Q: The target is the DNA mimic protein DMP19 C-terminal domain-containing protein from Roseovarius. Its site mixes greasy side chains with amides and acids, so a binder has to cover the former without stranding the latter away from water.

The target sequence: MNLPDDPWNRFVLRAVEEAPQIEAEKPLYALFWYQSEVNNGGHLQYFLNVTEPGEWHIAVDAARSIGQDEVAANLAQAVALWESVEHRAPNTTEEFVDEALEDEFGHFDRKFYELEGPFRQAFENAIE

The starting binder, a 92-residue minibinder: MNLFGKSPYEQAKMSPEELKEELDKQLSEQIEIKHPELKEPAEELIEESNALVEEYKEKGNEKIVKAILFLTLLAIGEIASKILFNEIAKRR

Predicted structure:
């Protein structure tokens, strides 16, 4: 772990600060939370936790702006699916795990994991 | 909420003390209860994390301490999540 010299680690330092986010960096923060949540628990987790109005669509647009059209398309389709039906938050961790294992979002998760390498590189280039 | 407690989005709003408690909680649930194969990789990450945390605590830099703990949780959570998804693929 090399905090001063790594663009990812420098961005994390900014992302965990209590200071208000700069408006111009909002697309990059949206991508950071998207990849962090999906890599932690898939698109189901992302949608359940990151509920700020418009945040998911900001992430779609941001992925396009860094040239990651396949990631943007995959996320846009997942957003459309999430918005097409009413969802309820799971009440327990066991219930969440069951939903994540059996969830229709599994396809979008696997696609993101296939695209993750080039996506991470593009993101790191954008935050340098 | 994530598979083991607080998600990265929630973790970013926590204090260094809360992050340390969350790390300990998620390690116990991930490694000792559900994914014992994580034990050796996680111990290596935790040893590095603890050394860096002590260094920057002595320097009085609480922002860097928070970032170290957040990065540690992020890395361990990614390993655990990828193991879970691999188990799903094997069942098919």
């Amino acid at each position: 772990m090399n905090l001063p010299d790594d663009p990812w680690n420098r961005f994390v330092l900014r992302a965990v600060e209590e200071a208000p986010q700069i408006e111009a960096e909002k697309p990059l923060y949206a991508l950071f939370w998207y990849q962090s949540e999906v890599n932690n628990g898939g698109h189901l987790q992302y949608f359940l936790n990151v509920t700020e109005p418009g945040e998911w669509h900001i992430a779609v647009d941001a992925a396009r702006s860094i040239g990651q059209d396949e990631v943007a398309a995959n996320l846009a389709q997942a957003v459309a699916l999430w918005e097409s039906v009413e969802h309820r938050a799971p009440n327990t961790t066991e219930e969440f795990v069951d939903e994540a294992l059996e969830d229709e979002f599994g396809h979008f998760d696997r696609k993101f994991y296939e695209l993750e390498g080039p996506f991470r590189q593009a993101f790191e280039n954008a935050i340098e | 909420m994530n598979l083991f407690g607080k998600s990265p989005y929630e973790q970013a709003k926590m204090s260094p003390e809360e992050l340390k408690e969350e790390l300990d909680k998620q390690l116990s649930e991930q490694i000792e209860i559900k994914h014992p194969e994580l034990k050796e990789p996680a111990e290596e990450l935790i040893e590095e994390s603890n050394a860096l945390v002590e260094e920057y605590k002595e320097k009085g830099n609480e922002k860097i301490v928070k970032a170290i703990l957040f990065l540690t949780l992020l890395a361990i959570g990614e390993i655990a999540s990828k193991i879970l998804f691999n188990e799903i693929a094997k069942r098919r």

How does it sit?

A: Its N-terminal loop and helix 1 lie near target W33, E37, N40 and N49, while helix 4 runs from target L13 and V16 across to Y113. All structures and outcomes here are computed predictions about the interface, not measurements.

Q: Each round is compared with the working design, the best so far. What is the expected binding outcome of P8L+Q11S+L52K?

A: Likely impaired. In helix 1, L8 adds target W33 and E37 to the proline's contacts with S36 and N40, while position 11 stays out of contact. In helix 3, K52 gives up leucine's packing on target M1. Binder S7 also loses hydrogen bonds to target E37 and N49, and the added packing may not cover these losses.

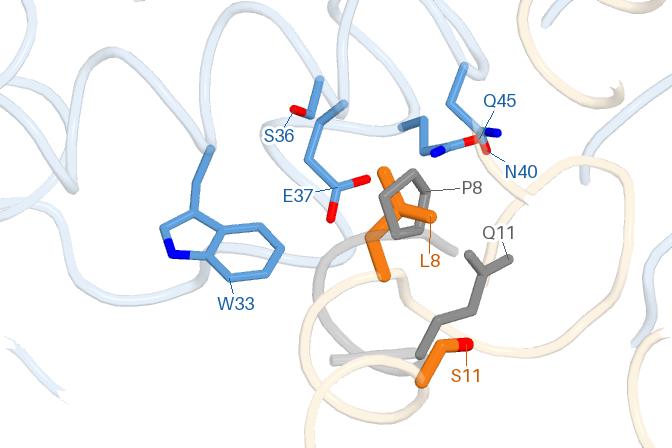
P8L and Q11S near target W33, S36, E37 and N40, with old side chains gray, new ones orange and target residues blue. Dashes in these pictures mark polar contacts in a single prediction; some don't hold up in repeat predictions, and the text doesn't count them.

Q: Is the N2W+L71A variant a poorer binder than the working design?

A: Yes, it is predicted to be far poorer, with no reliable placement. Loop residue N2 hydrogen-bonds to target N40, and L71 in helix 4 rests on target M1, N9 and V12. Tryptophan may crowd a polar spot, and alanine may leave a hollow.

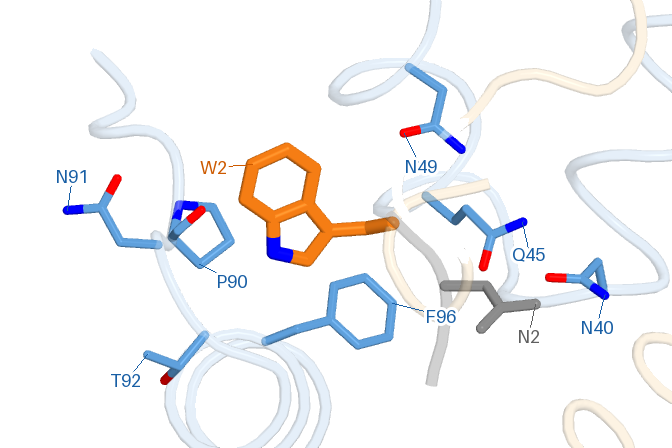
N2W beside target N40, Q45, N49 and F96.

Q: Would F70Y+K82E be a step backward?

A: Yes, modelled binding worsens, and the pose is uncertain. Both lie in helix 4. F70 sits among target V12, V16, F32 and W33, where a hydroxyl could lack a partner. K82 forms a salt bridge with target E116, which glutamate would probably repel.

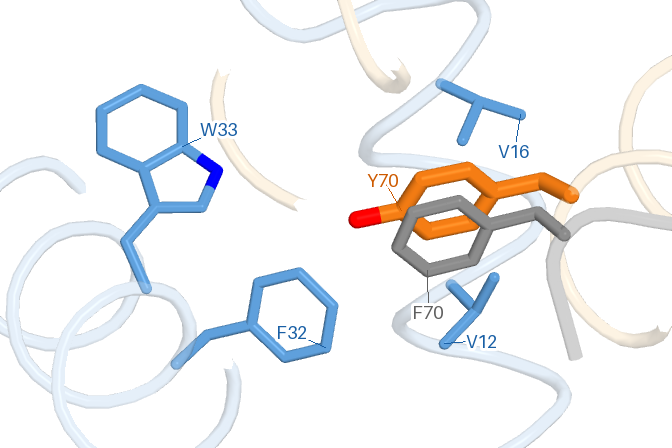
F70Y among target V12, V16, F32 and W33.

Q: What is expected of L23I+K59E+K63I?

A: Probably weaker binding. Positions 23 and 59, in helices 2 and 3, have no lasting target contact. In helix 4, I63 settles on target L13 and E17, which lysine only grazed. But the hydrogen bonds from binder M1 to target N49 and from binder E48 to target M1 disappear, although binder E55 takes up the latter. Putting a hydrocarbon beside the acid E17 may also cost something.

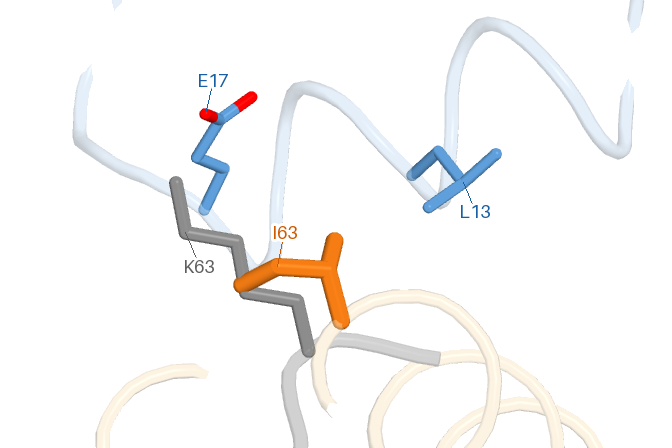
K63I beside target L13 and E17.

Q: Does L52E+I68P+F85L make a poorer binder?

A: Yes, a much poorer one by prediction, with no dependable pose. Binder L52 and I68 cover target M1, I68 also meets target L3, and binder F85 lies against target Y113. The substitutions add charge to a greasy contact, shrink F85 and put a proline, which cannot donate a backbone hydrogen bond, inside helix 4. Any could be responsible.

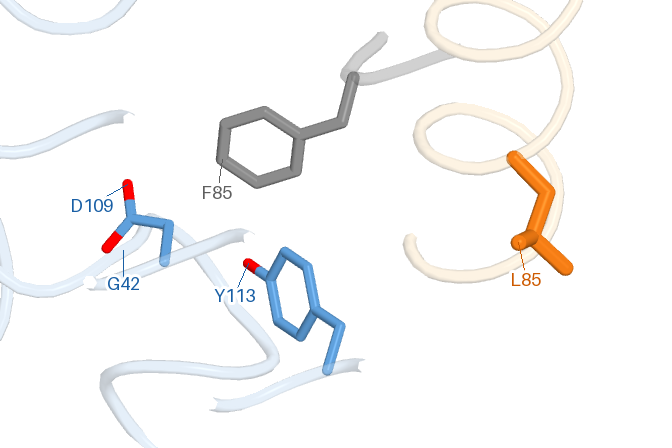
F85L near target G42, D109 and Y113, with the variant laid onto the earlier pose.

Q: Would M1E+E78P set the binder back?

A: Yes, expected binding falls sharply, and the placement is unresolved. The binder's M1 packs on target T92 and F96, an unpromising home for a carboxylate. Binder E78 touches target N39 and sits near the like-charged E116. Proline removes that charge but probably distorts helix 4.

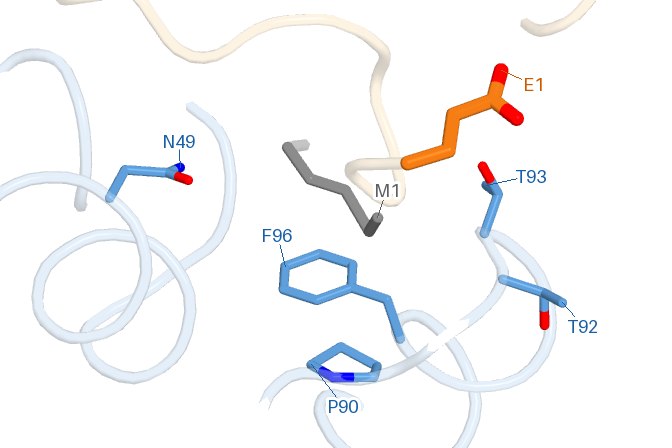
M1E near target N49, T92 and F96, with the variant laid onto the earlier pose.

Q: What is the forecast for Y9R+E78G?

A: Binding is likely reduced. In helix 1, R9 keeps target W33 and a backbone hydrogen bond to E37, and gains a salt bridge with target E55. It loses tyrosine's packing on E37, N49 and V50. G78 hardly reaches target N39, and binder S7 loses its hydrogen bonds. An exposed salt bridge may be small compensation, and glycine tends to loosen helices.

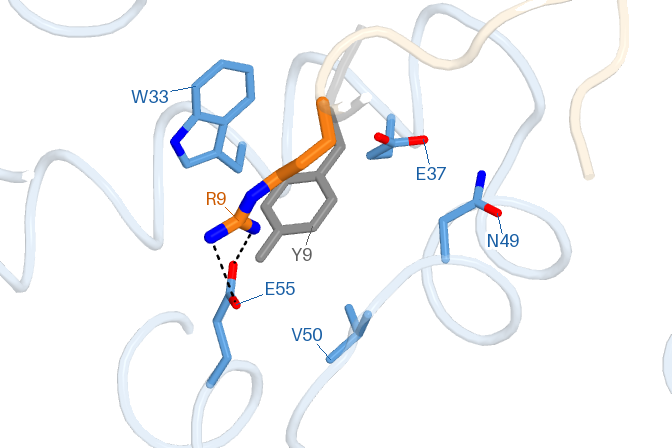
Y9R near target W33, E37, N49, V50 and E55.

Q: Is N2P+K63E+F70Y a weaker binder?

A: Yes, far weaker in the prediction, and its pose cannot be trusted. Proline lacks the amide that N2 offers target N40, E63 would bring an acid near target E17, and Y70 again adds a hydroxyl to a nonpolar patch. Their effects cannot be separated.

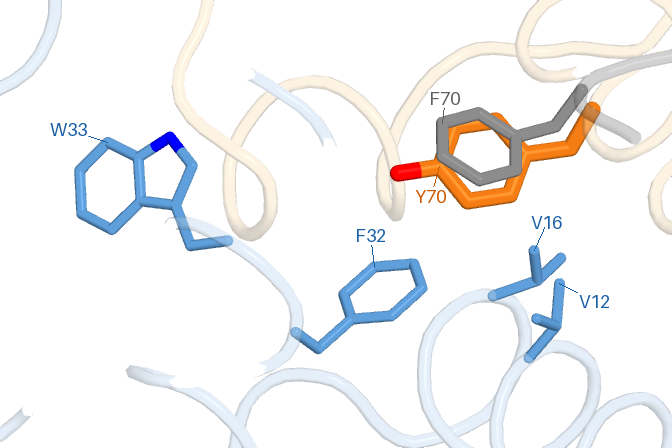
F70Y against target V12, V16, F32 and W33.

Q: Would F70M+R92M be a step backward?

A: Yes, a large one as modelled, again without a settled pose. R92, at the binder's C-terminus, only brushes target L101, so suspicion falls on position 70. Flexible methionine may fit against target F32 and W33 less well than a flat ring, though no variant changes F70 alone.

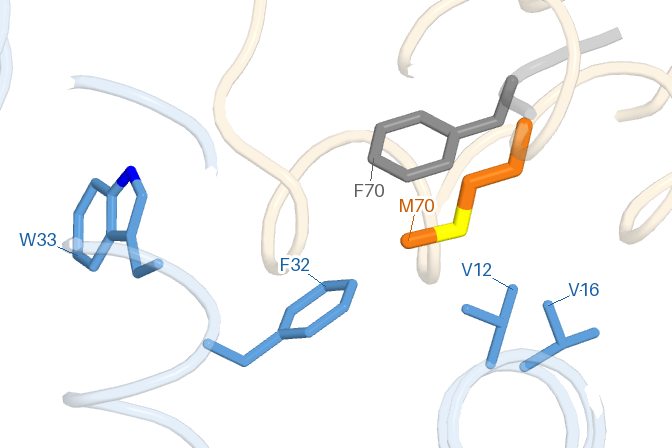
F70M among target V12, V16, F32 and W33.

Q: What binding outcome is expected from N2Q+L52V?

A: Likely impaired. Q2 loses asparagine's contacts with target N40 and Q45 and just skims T93. V52 still touches target M1, but binder I68 and L71 no longer do. Even these conservative changes of length seem to disturb the fit.

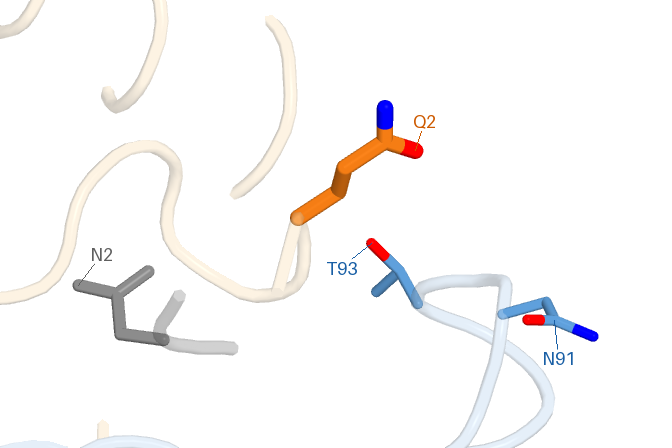
N2Q near target N91 and T93, with the old binder laid onto the new pose.

Q: Is P8K+K34T+K66R a poorer binder?

A: Yes, it is predicted to be much poorer, with no convincing pose. K8 would place a charge where proline packs on target S36 and N40. K66, in helix 4, hydrogen-bonds to the backbone of target V16, a geometry arginine might not reproduce. K34, in helix 2, has no regular target contact to lose.

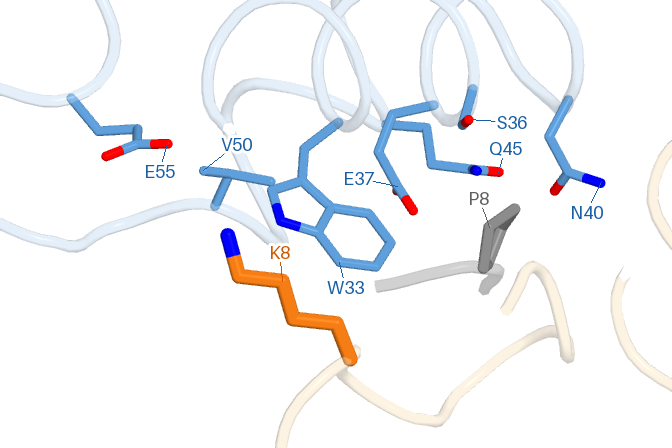
P8K near target W33, S36, E37 and N40, with the variant laid onto the earlier pose.

Q: Would P8L+L52K+A89E be a step backward?

A: No, a predicted step forward, and all three enter the working design. L8 again spreads over target W33, S36, E37 and N40, now with a backbone hydrogen bond to E37. K52 scarcely meets target M1, and binder S7 again loses its hydrogen bonds. Near the end of helix 4, E89 forms a salt bridge with target R110, where alanine made no contact. The first round shared P8L and L52K, which points toward A89E, although the absence of Q11S could also matter.

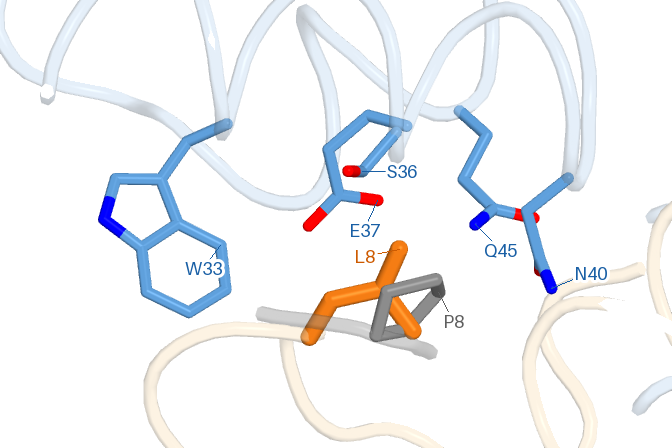
P8L against target W33, S36, E37 and N40.

Q: What is expected of I68S+L74F?

A: Binding is likely much impaired. In helix 4, S68 abandons isoleucine's packing on target M1 and barely reaches target L3. F74 presses on target S36, which leucine only grazed in the working design. Hydrogen bonds from binder L8 to target E37 and binder E48 to target M1 vanish. Lost hydrophobic cover and crowding by the ring are both plausible causes.

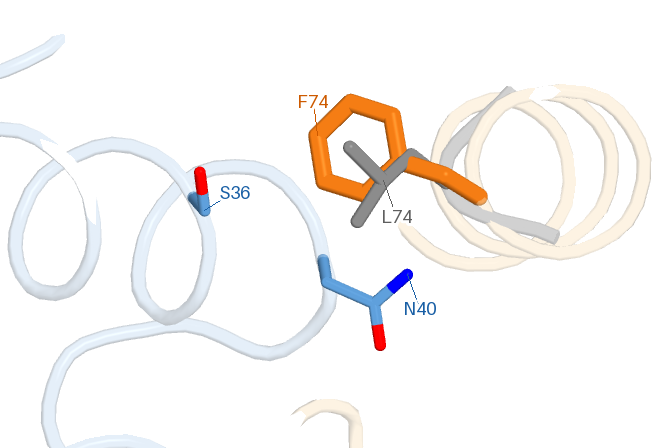
L74F beside target S36 and N40.

Q: Does K52A+S81D+E87Q give a poorer binder?

A: Yes, far poorer by prediction. Position 52 remains marginal, and Q87 in helix 4 loses its contact with target L101. In the same helix, S81 packs on target N40, whereas D81 also reaches N39 and G41 and hydrogen-bonds to Y113 and the G42 backbone. Those contacts look attractive, but stripping water from a carboxylate may cost more than they return.

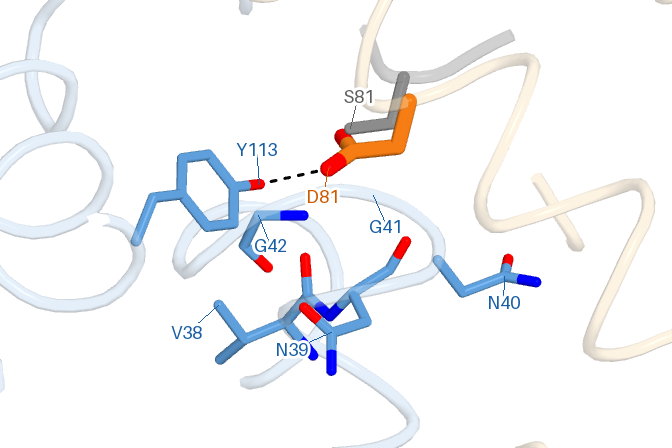
S81D near target N39, N40, G41, G42 and Y113.

Q: Would L3M+K34F set the binder back?

A: No, modelled binding improves, and both are carried forward. In the N-terminal loop, M3 packs on target T93 and F96, where the working design's leucine only brushed T93. F34 surrenders a salt bridge that lysine had come to make with target E94, and barely meets V97. Binder I33 gains target T93, and binder K63 replaces K66 in pairing with target E17. Methionine's reach is a plausible explanation, but neither substitution is isolated.

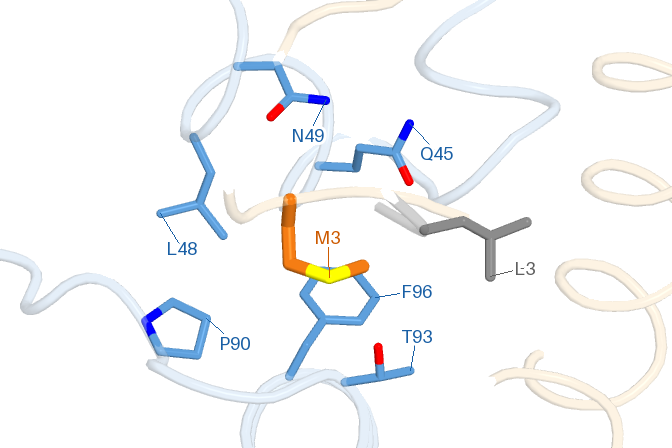
L3M near target N49, T93 and F96, with the old binder laid onto the new pose.

Q: What is the forecast for L8F+I64V+R91I?

A: Probably much weaker binding, and the pose shifts. F8 keeps target W33, S36 and N40 but loses both packing and the backbone hydrogen bond with E37. In helix 4, V64 gains a firmer contact with target L3, while I91 loses arginine's contact with target L101. The rigid ring at 8 may be too bulky for its niche.

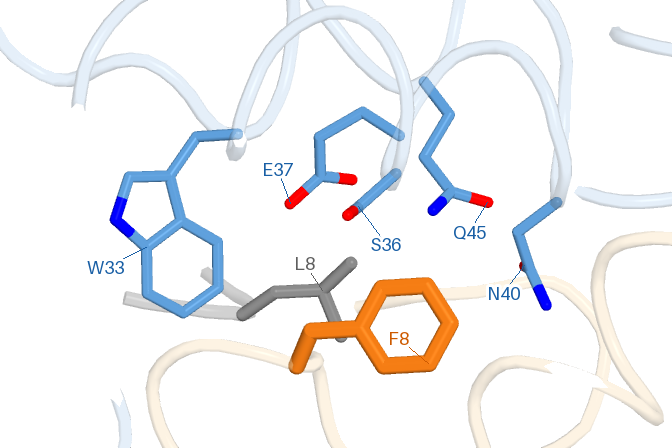
L8F beside target W33, S36, E37 and N40.

Q: Is N2H+Y9W+E48V a poorer binder?

A: Yes, it is expected to be far poorer. H2 bonds to target N49 through its side chain instead of its backbone, and W9 packs on target W33 as tyrosine did. In helix 3, V48 cannot make glutamate's hydrogen bond to the target M1 backbone. Binder A12 also loses target W33, and binder K13 its bonds to the target A15 and E17 backbone, perhaps because tryptophan displaces helix 1.

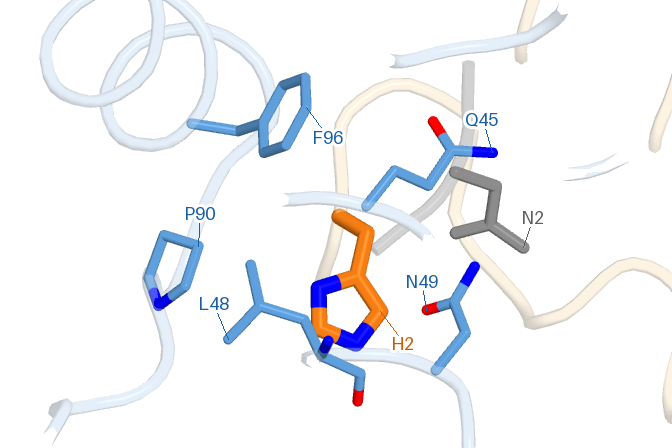
N2H near target Q45, L48, N49 and F96.

Q: Which design comes out best overall?

A: The one carrying L3M+P8L+K34F+L52K+A89E. It is predicted to bind far better than the start, with a confidently modelled interface.

Its sequence: MNMFGKSLYEQAKMSPEELKEELDKQLSEQIEIFHPELKEPAEELIEESNAKVEEYKEKGNEKIVKAILFLTLLAIGEIASKILFNEIEKRR

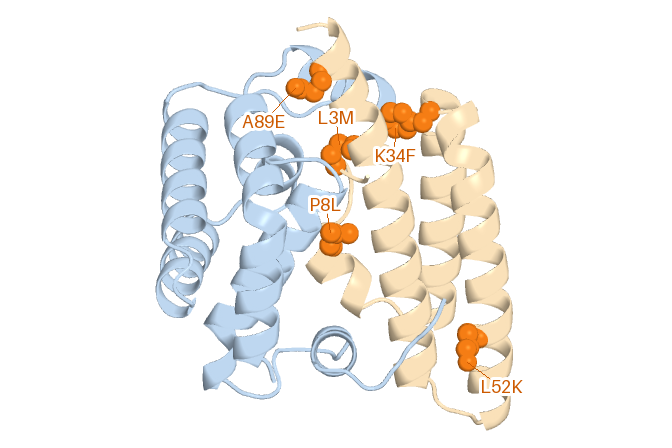
The final complex, with the target pale blue, the binder pale orange and side chains that differ from the start as orange spheres.

Q: What does this target want from a binder?

A: With the caution that substitutions always came in groups, the predictions favor a hydrophobic face on helix 4: F70 against target V16, F32 and W33, L71 on V12, I68 on M1, F85 on Y113, and L84 and I88 on L101. At the binder's other end, they favor methionines at 1 and 3 against target F96, and leucine at 8 with tyrosine at 9 against target W33.

Around that packing, they favor matched polar partners: binder E89 for target R110, K63 for target E17, and E48, K66 and a small neutral S81 for the target backbone. They disfavor prolines within helix 4, charge at binder positions 1, 8 or 81, bigger rings at 8, 9 or 74, smaller side chains at 68 or 71, and replacement of N2 or F70.